# Fitting a nanobody to ferrous iron transport protein A

The site considered here, on ferrous iron transport protein A from Myxococcia, poses a problem of mixed chemistry. A proline-containing loop and the neighboring strands place nonpolar side chains among polar and charged ones, so a binder must cover the former without leaving the latter short of partners. All structures and changes in binding described here are computed, not measured.

Target sequence: MTVRLVDCRKGDRVRIVRLDAGHGASLQLIHLGLDVGHTVEVLQRSPLHGPVLVSHDGTEVAIGHGLAEKILVEKE

Starting nanobody: EVQLVESGGGLVQAGGSLRLSCVASGIDVSKYLMAWYRQPPGNERDWVATIFGDTLLYADSVKGRFTVSRDNAKNTLYLQMNSLEPEDTATYYCWDGKSDIWGQGTLVTVSS

Computed backbone of the complex, before any changes:
């Protein structure tokens, strides 16, 4: 089941499968050190349009709400 | 017990500047995701800025005008607000991402 990263819950381990957005979103993801195929753990969701905090390879990354809406993931 | 106490709000003219403070106790502000939110009169609370480690994130409406920072020695977060607009009028809240705790808020009123 493919869902948006913003809709994941704390503790979910998910794999990035697609960006539902243009070229700029792909560059933002790479700048954060992430890419399609990477698995992340959702550590925290900020309320009310705040960012999503994830862990990738032991590194904690905060992803803004706008970008997180465009990141499609599958639960593992 | 985590407590967050905001201060520094007040009445300021459009184009002015104001610095808000959030003094924390029971949590180390340098270790956890911390944020500022605001609630305009008659509207829902909404996200303003986040600080986590060296990462700073801002809502589009405040980018370039607001800066979030912290002073670890005082266990305090700051929100520097420049080029204030009437639309920035709101109660501003500090939020602790670790414990999901809110401060009581500080009112900022921007007059035209």
């Amino acid at each position: 089941m493919t869902v948006r990263l913003v809709d994941c819950r704390k503790g979910d381990r998910v794999r990035i499968v697609r960006l539902d957005a243009g070229h700029g979103a792909s560059l933002q993801l790479i700048h954060l050190g992430l890419d399609v195929g990477h698995t992340v753990e959702v550590l925290q969701r900020s309320p009310l349009h705040g960012p999503v905090l994830v862990s990738h390879d032991g590194t904690e990354v905060a992803i803004g709400h706008g970008l997180a809406e465009k990141i499609l993931v599958e639960k593992e | 017990e985590v407590q967050l106490v905001e201060s520094g709000g007040g009445l300021v003219q459009a184009g002015g500047s104001l610095r808000l403070s959030c003094v924390a106790s029971g949590i180390d502000v340098s270790k956890y995701l911390m944020a500022w939110y605001r609630q305009p009169p008659g509207n829902e609370r909404d996200w303003v800025a986040t600080i986590f480690g060296d990462t700073l994130l801002y809502a589009d409406s405040v980018k370039g005008r607001f800066t979030v920072s912290r002073d670890n020695a005082k266990n305090t977060l700051y929100l520097q607000m420049n080029s204030l607009e009437p639309e920035d009028t709101a109660t501003y809240y500090c939020w602790d991402g670790k414990s999901d705790i809110w401060g009581q808020g500080t009112l900022v009123t921007v007059s035209s």

Numbering is sequential along each chain and follows no antibody scheme. Initially, the nanobody's framework residues Tyr37, Arg45, Asp46, Trp47 and Trp102 meet the target loop spanning Ser46 to Pro51, joined by CDR2 and CDR3, which also reach the strands. Every mutation is in the nanobody and is judged against the working design, the best so far.

## Gly53 to Arg and Gly97 to Ser

Introducing this pair is predicted to leave binding about the same, so neither is kept. In CDR2, Arg53 forms a salt bridge with target Glu60, where glycine had no steady contact. In CDR3, Ser97 retains glycine's backbone hydrogen bond to target Gln44.

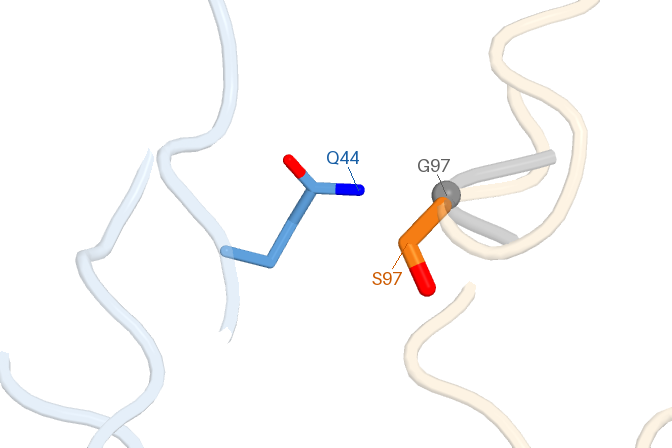
Gly97 to Ser beside target Gln44, with the old side chain gray, the new one orange and target residues blue. Throughout, dashed lines are the polar contacts of just the one model drawn; some don't hold up in repeat predictions, and the text doesn't count them.

## Gly97 to Asp and Lys98 to Arg

The modeled complex suggests that these mutations loosen binding. Asp97 keeps the backbone bond to target Gln44 and adds packing and further hydrogen bonding there, while Arg98 loses lysine's marginal contact with it. Either mutation could be responsible, and both are dropped.

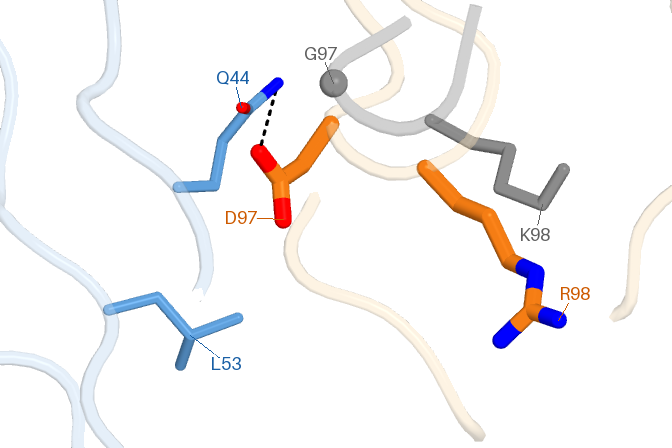
Gly97 to Asp and Lys98 to Arg, with target Gln44 and Leu53.

## Val29 to Ile and Gly97 to Ser

Computed binding for this pair is essentially unaltered, and the starting sequence stands. Position 29 in CDR1 makes no steady contact with either side chain. Ser97 keeps its backbone bond and, along with nanobody Trp95, now packs against target Gln44, without evident benefit.

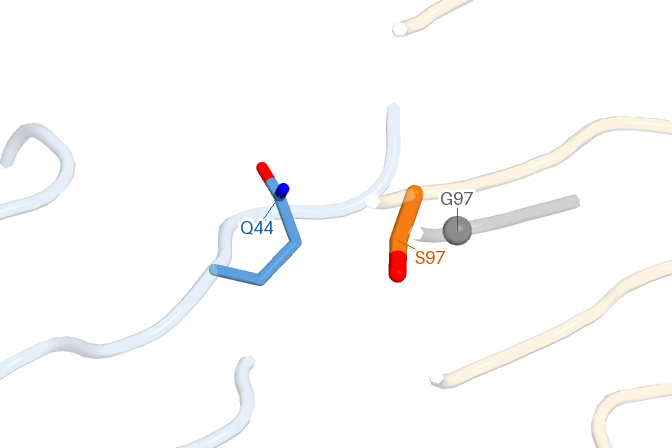
Gly97 to Ser beside target Gln44.

## Gly97 to Arg

Introducing Arg97 is expected to lower binding sharply, and it is discarded. No reliable pose emerges, so its contacts are unknown. A position whose backbone lies against target Gln44 may lack room for so long a side chain.

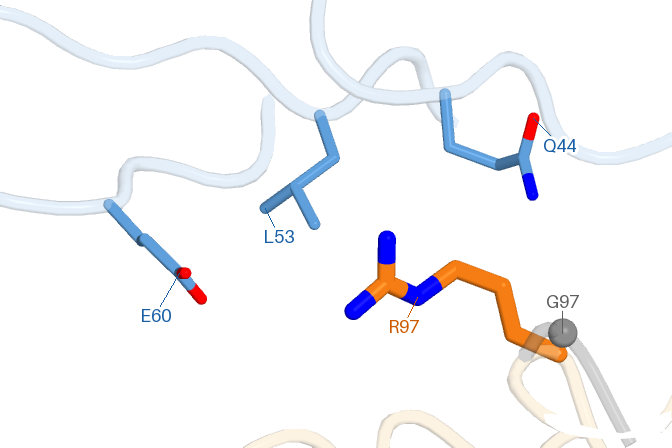
Gly97 to Arg, with target Gln44, Leu53 and Glu60.

## Leu33 to Ile and Thr50 to Val

The model suggests that this pair greatly loosens binding, leaving the pose uncertain, and it is rejected. Leu33 in CDR1 had grazed target Gln44, Ser46 and Leu53, while Thr50 in CDR2 rested on target Pro51. Isoleucine moves a branch toward the backbone and valine removes a hydroxyl, but their effects cannot be separated.

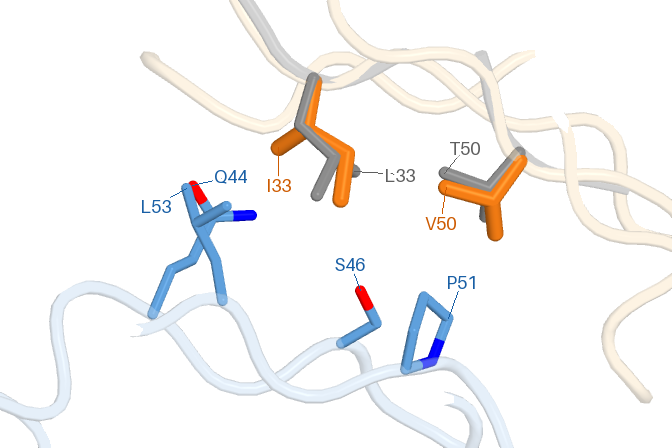
Leu33 to Ile and Thr50 to Val, laid onto the earlier design's pose, with target Gln44, Ser46, Pro51 and Leu53.

## Thr50 to His

Computed binding with His50 is far weaker, again without a trustworthy pose, so threonine stays. An imidazole ring plausibly crowds the space where the compact threonine meets target Pro51.

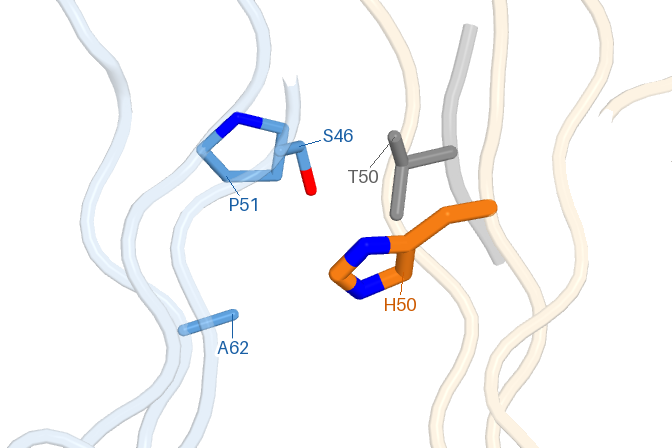
Thr50 to His, with target Ser46, Pro51 and Ala62.

## Asp54 to Thr

Introducing Thr54 in CDR2 is predicted to leave binding intact, and it is not adopted. Neither residue steadily touches the target, which probably explains why removing the charge matters little.

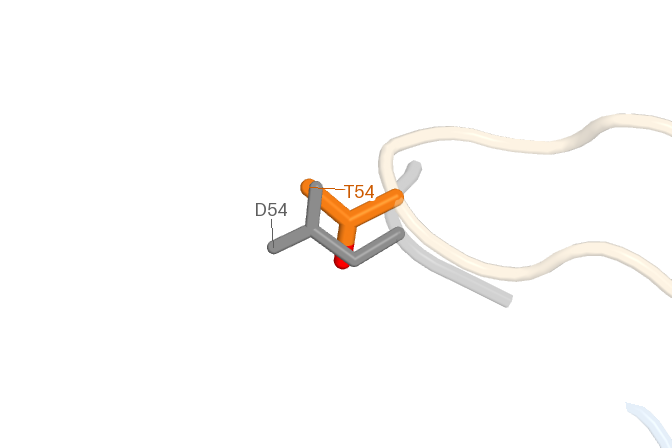
Asp54 to Thr, with no target residue close enough to be drawn.

## Gly53 to Arg and Asp100 to Glu

The modeled complex suggests that this pair tightens binding, and both mutations enter the working design. Arg53 again supplies the salt bridge to target Glu60 that glycine cannot, while position 100 in CDR3 has no steady contact before or after. The charge pairing is an appealing explanation, but it brought no gain alongside Ser97, so neither mutation can be credited alone.

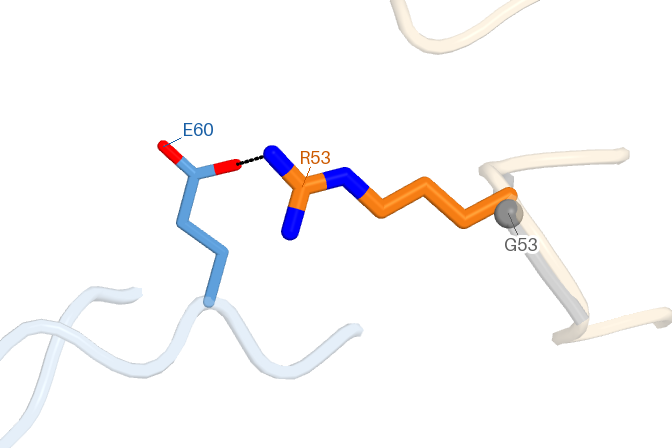
Gly53 to Arg beside target Glu60.

## Trp95 to Thr

Computed binding with Thr95 in CDR3 is much weaker, so tryptophan remains. Its indole had covered target Ser46 and Pro47, whereas threonine makes no steady contact. Nanobody Ser99 now packs on Pro47 and the Lys98 backbone bonds to target Gln44, but these apparently cannot replace a broad aromatic face against proline.

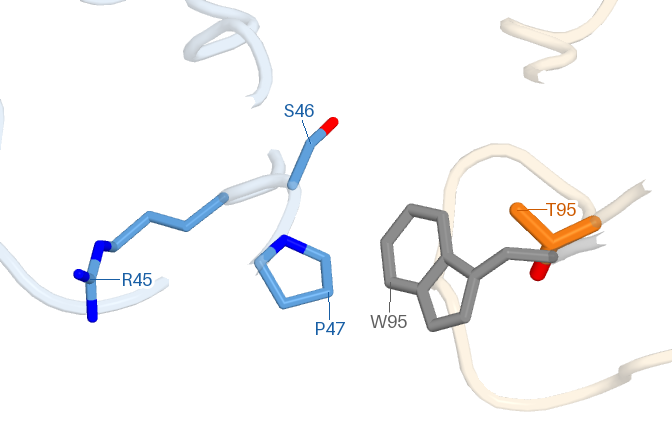
Trp95 to Thr, with target Arg45, Ser46 and Pro47.

## Tyr32 to His

Introducing His32 in CDR1 is predicted to raise binding, and it is carried forward. Neither ring makes a steady target contact, but the adjacent Leu33 now packs against target Leu53. The benefit may be indirect, with the smaller ring letting CDR1 settle closer.

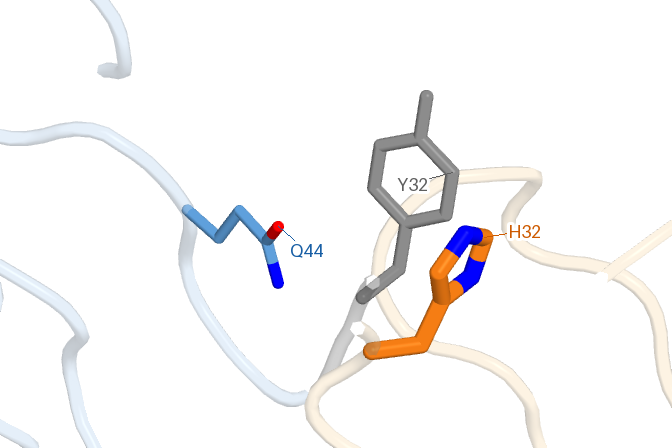
Tyr32 to His near target Gln44.

## Gly97 to Gln

The model suggests that Gln97 loosens binding relative to the working design, and it is set aside. Glycine by now only brushes target Gln44. Glutamine packs on that residue and bonds to it through the backbone, and nanobody Glu100 also gains a hydrogen bond to it. These added contacts do not explain the loss.

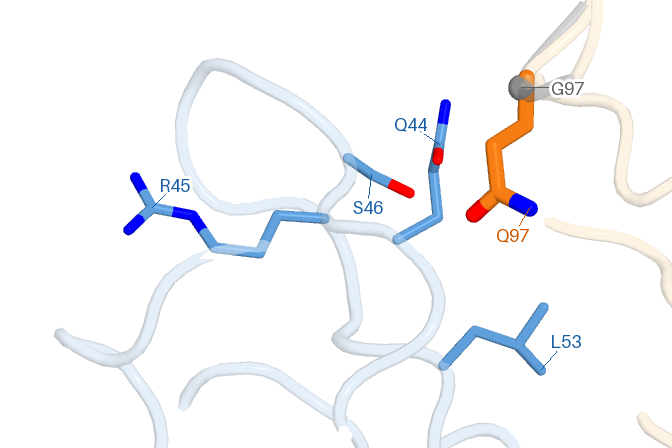
Gly97 to Gln, with target Gln44, Arg45, Ser46 and Leu53.

## Gly97 to Glu

Computed binding with Glu97 is weaker, so glycine is retained. Glutamate packs on target Gln44 and nanobody Glu100 again bonds there, but Arg53 loses its salt bridge to target Glu60. Since designs with acidic, neutral and basic residues at 97 all suffer while serine is tolerated, size seems a likelier constraint than charge.

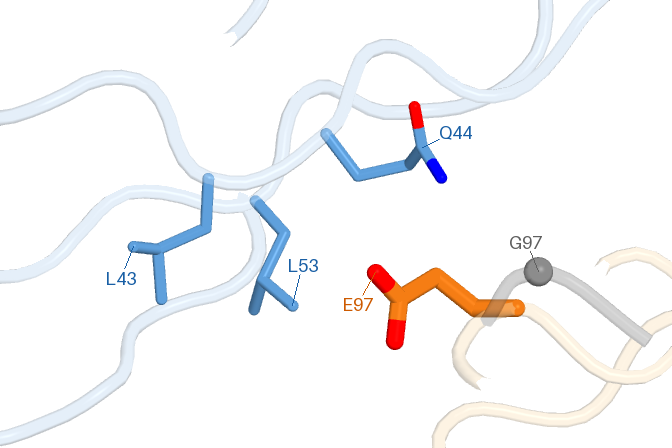
Gly97 to Glu, with target Leu43, Gln44 and Leu53.

## Leu57 to Phe

Introducing Phe57 in CDR2 is expected to raise binding, and it joins the working design. Leucine was packing only on target Pro51, whereas the ring extends across Ala62, Ile63 and Gly64, a largely nonpolar surface suited to a flat side chain.

The interface also shifts. Nanobody His32 and the Leu33 backbone now hydrogen-bond to target Gln44, and Leu33 packs against it. Framework Arg45 and Asp46 release target Leu48 and His49, respectively.

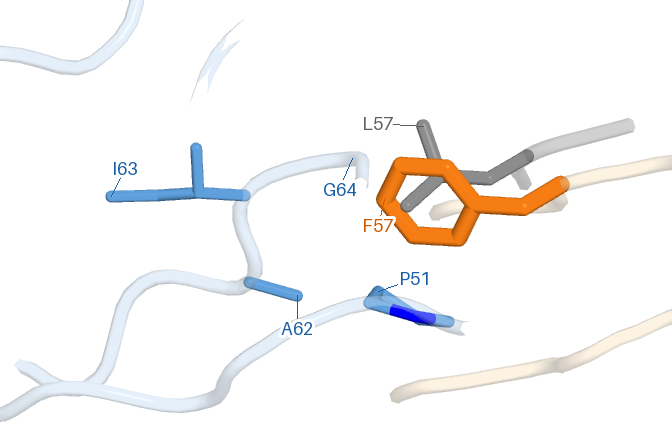
Leu57 to Phe, with target Pro51, Ala62, Ile63 and Gly64.

## Leu33 to Val

The modeled complex suggests that Val33 greatly loosens binding, and it is rejected. Valine still touches target Gln44 and Leu53 but loses Pro51 and the backbone bond to Gln44. Nanobody His32, Trp47 and Thr50 also lose contacts, while Arg45, Phe52 and Phe57 gain some. The shorter, branched side chain appears to disturb the seating of the whole interface.

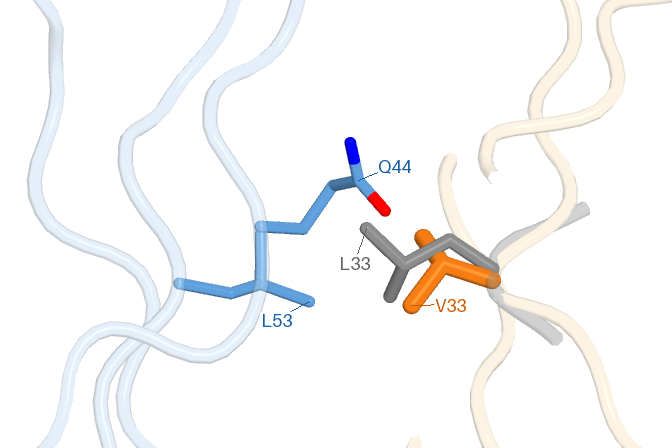
Leu33 to Val, with the old binder laid onto the new pose and target Gln44 and Leu53 drawn.

## Lys98 to Glu

Computed binding with Glu98 is far weaker, so lysine stays. Its backbone had hydrogen-bonded to target Lys10, which glutamate hardly reaches despite its complementary charge. Nanobody His32 and Leu33 also lose their hold on target Gln44, suggesting that the charge reversal shifts the loops.

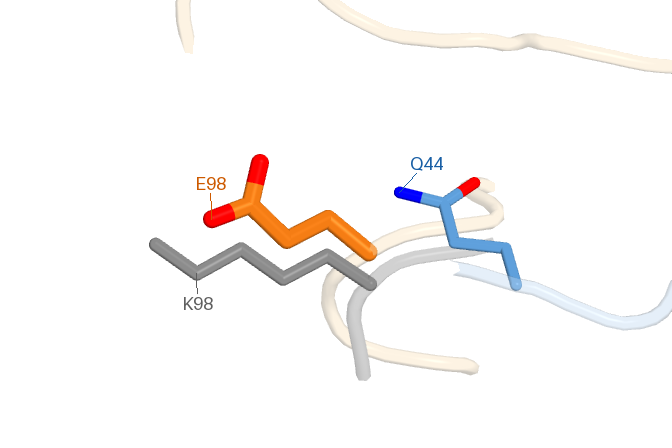
Lys98 to Glu near target Gln44.

## Phe52 to Tyr

Introducing Tyr52 in CDR2 is predicted to leave binding much as it is, and phenylalanine is kept. The ring still packs on target Leu53 and Ala62, but packing on Glu60 gives way to a hydrogen bond, and Arg53 loses its salt bridge there. One polar interaction seems to substitute for another.

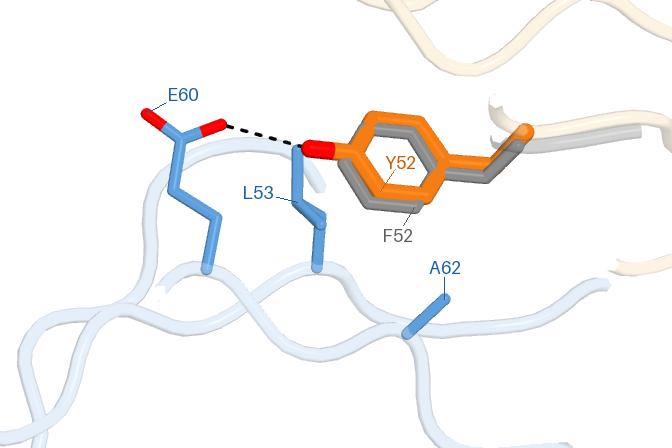
Phe52 to Tyr, with target Leu53, Glu60 and Ala62.

## Arg53 to Tyr and Phe57 to Leu

The model suggests that this pair loosens binding, and it is dropped. Tyr53 forfeits the salt bridge to target Glu60, and Leu57 retreats to target Pro51 alone. Nanobody Asp46 regains target His49, while His32 and Leu33 release target Gln44. This largely undoes the shift seen with Phe57, although either mutation may contribute to the loss.

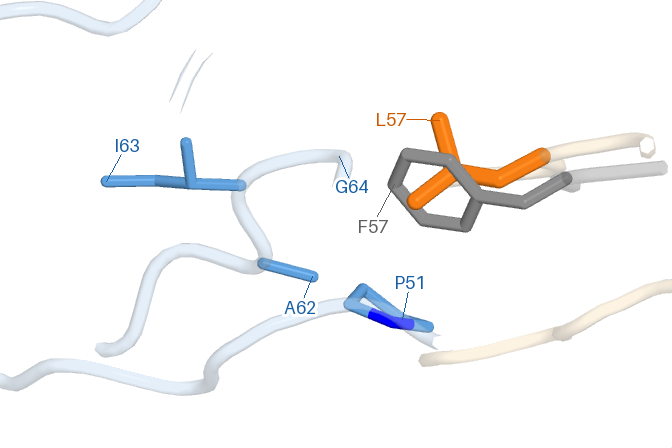
Phe57 to Leu, with target Pro51, Ala62, Ile63 and Gly64.

## Leu33 to Lys

Computed binding with Lys33 is much weaker, and leucine remains. Lysine hydrogen-bonds to target Ser46 and the Pro51 backbone, but gives up packing on Pro51 and Leu53 and the backbone bond to Gln44. Nanobody His32 and Lys98 lose their hydrogen bonds too. Taken with valine, this suggests that the site needs leucine's shape as well as its nonpolar character.

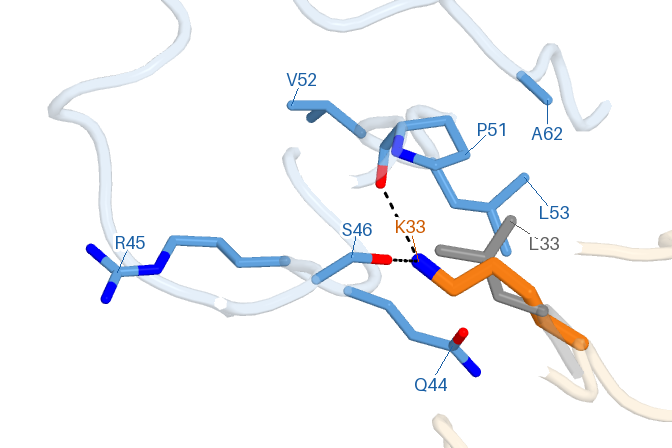
Leu33 to Lys, with target Gln44, Arg45, Ser46, Pro51, Leu53 and Ala62.

## The resulting design

The best design carries Tyr32 to His, Gly53 to Arg, Leu57 to Phe and Asp100 to Glu. It is predicted to bind far better than the starting nanobody, with a confidently modeled interface.

Final sequence: EVQLVESGGGLVQAGGSLRLSCVASGIDVSKHLMAWYRQPPGNERDWVATIFRDTLFYADSVKGRFTVSRDNAKNTLYLQMNSLEPEDTATYYCWDGKSEIWGQGTLVTVSS

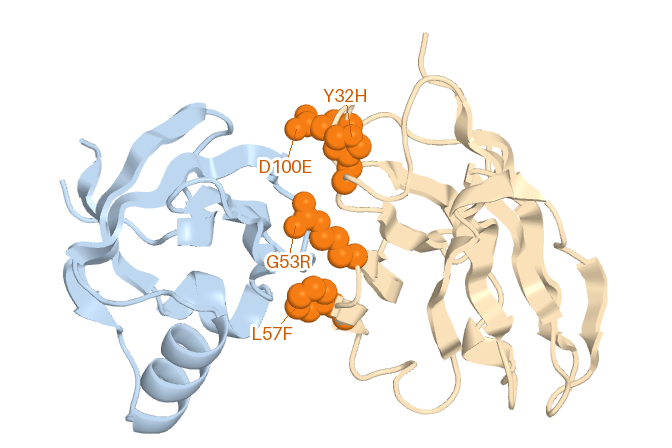
The final complex, with the target pale blue, the nanobody pale orange and side chains that differ from the start as orange spheres.

## What this target asks of a binder

The predictions favor aromatic cover for the target's loop and adjoining strands. Nanobody Trp95 lies on target Ser46 and Pro47, and Phe57 spans Pro51 and Ala62 to Gly64. Framework Tyr37, Trp47 and Trp102 also cover the loop, though they remain untested. Position 52 accepts phenylalanine or tyrosine against target Leu53 and Ala62.

Among these rings, the model prefers leucine at 33, fitted against target Gln44, Pro51 and Leu53, and compact threonine at 50. The favored polar contacts run from His32 and the Leu33 backbone to target Gln44, from the Lys98 backbone to target Lys10, and from Arg53 or Tyr52 to target Glu60.

The predictions argue against shrinking Trp95, shortening or charging Leu33, putting a ring at 50, reversing the charge at 98, or exceeding serine's size at 97. Added hydrogen bonds alone are a poor guide here, since several designs gain them while their predicted binding falls.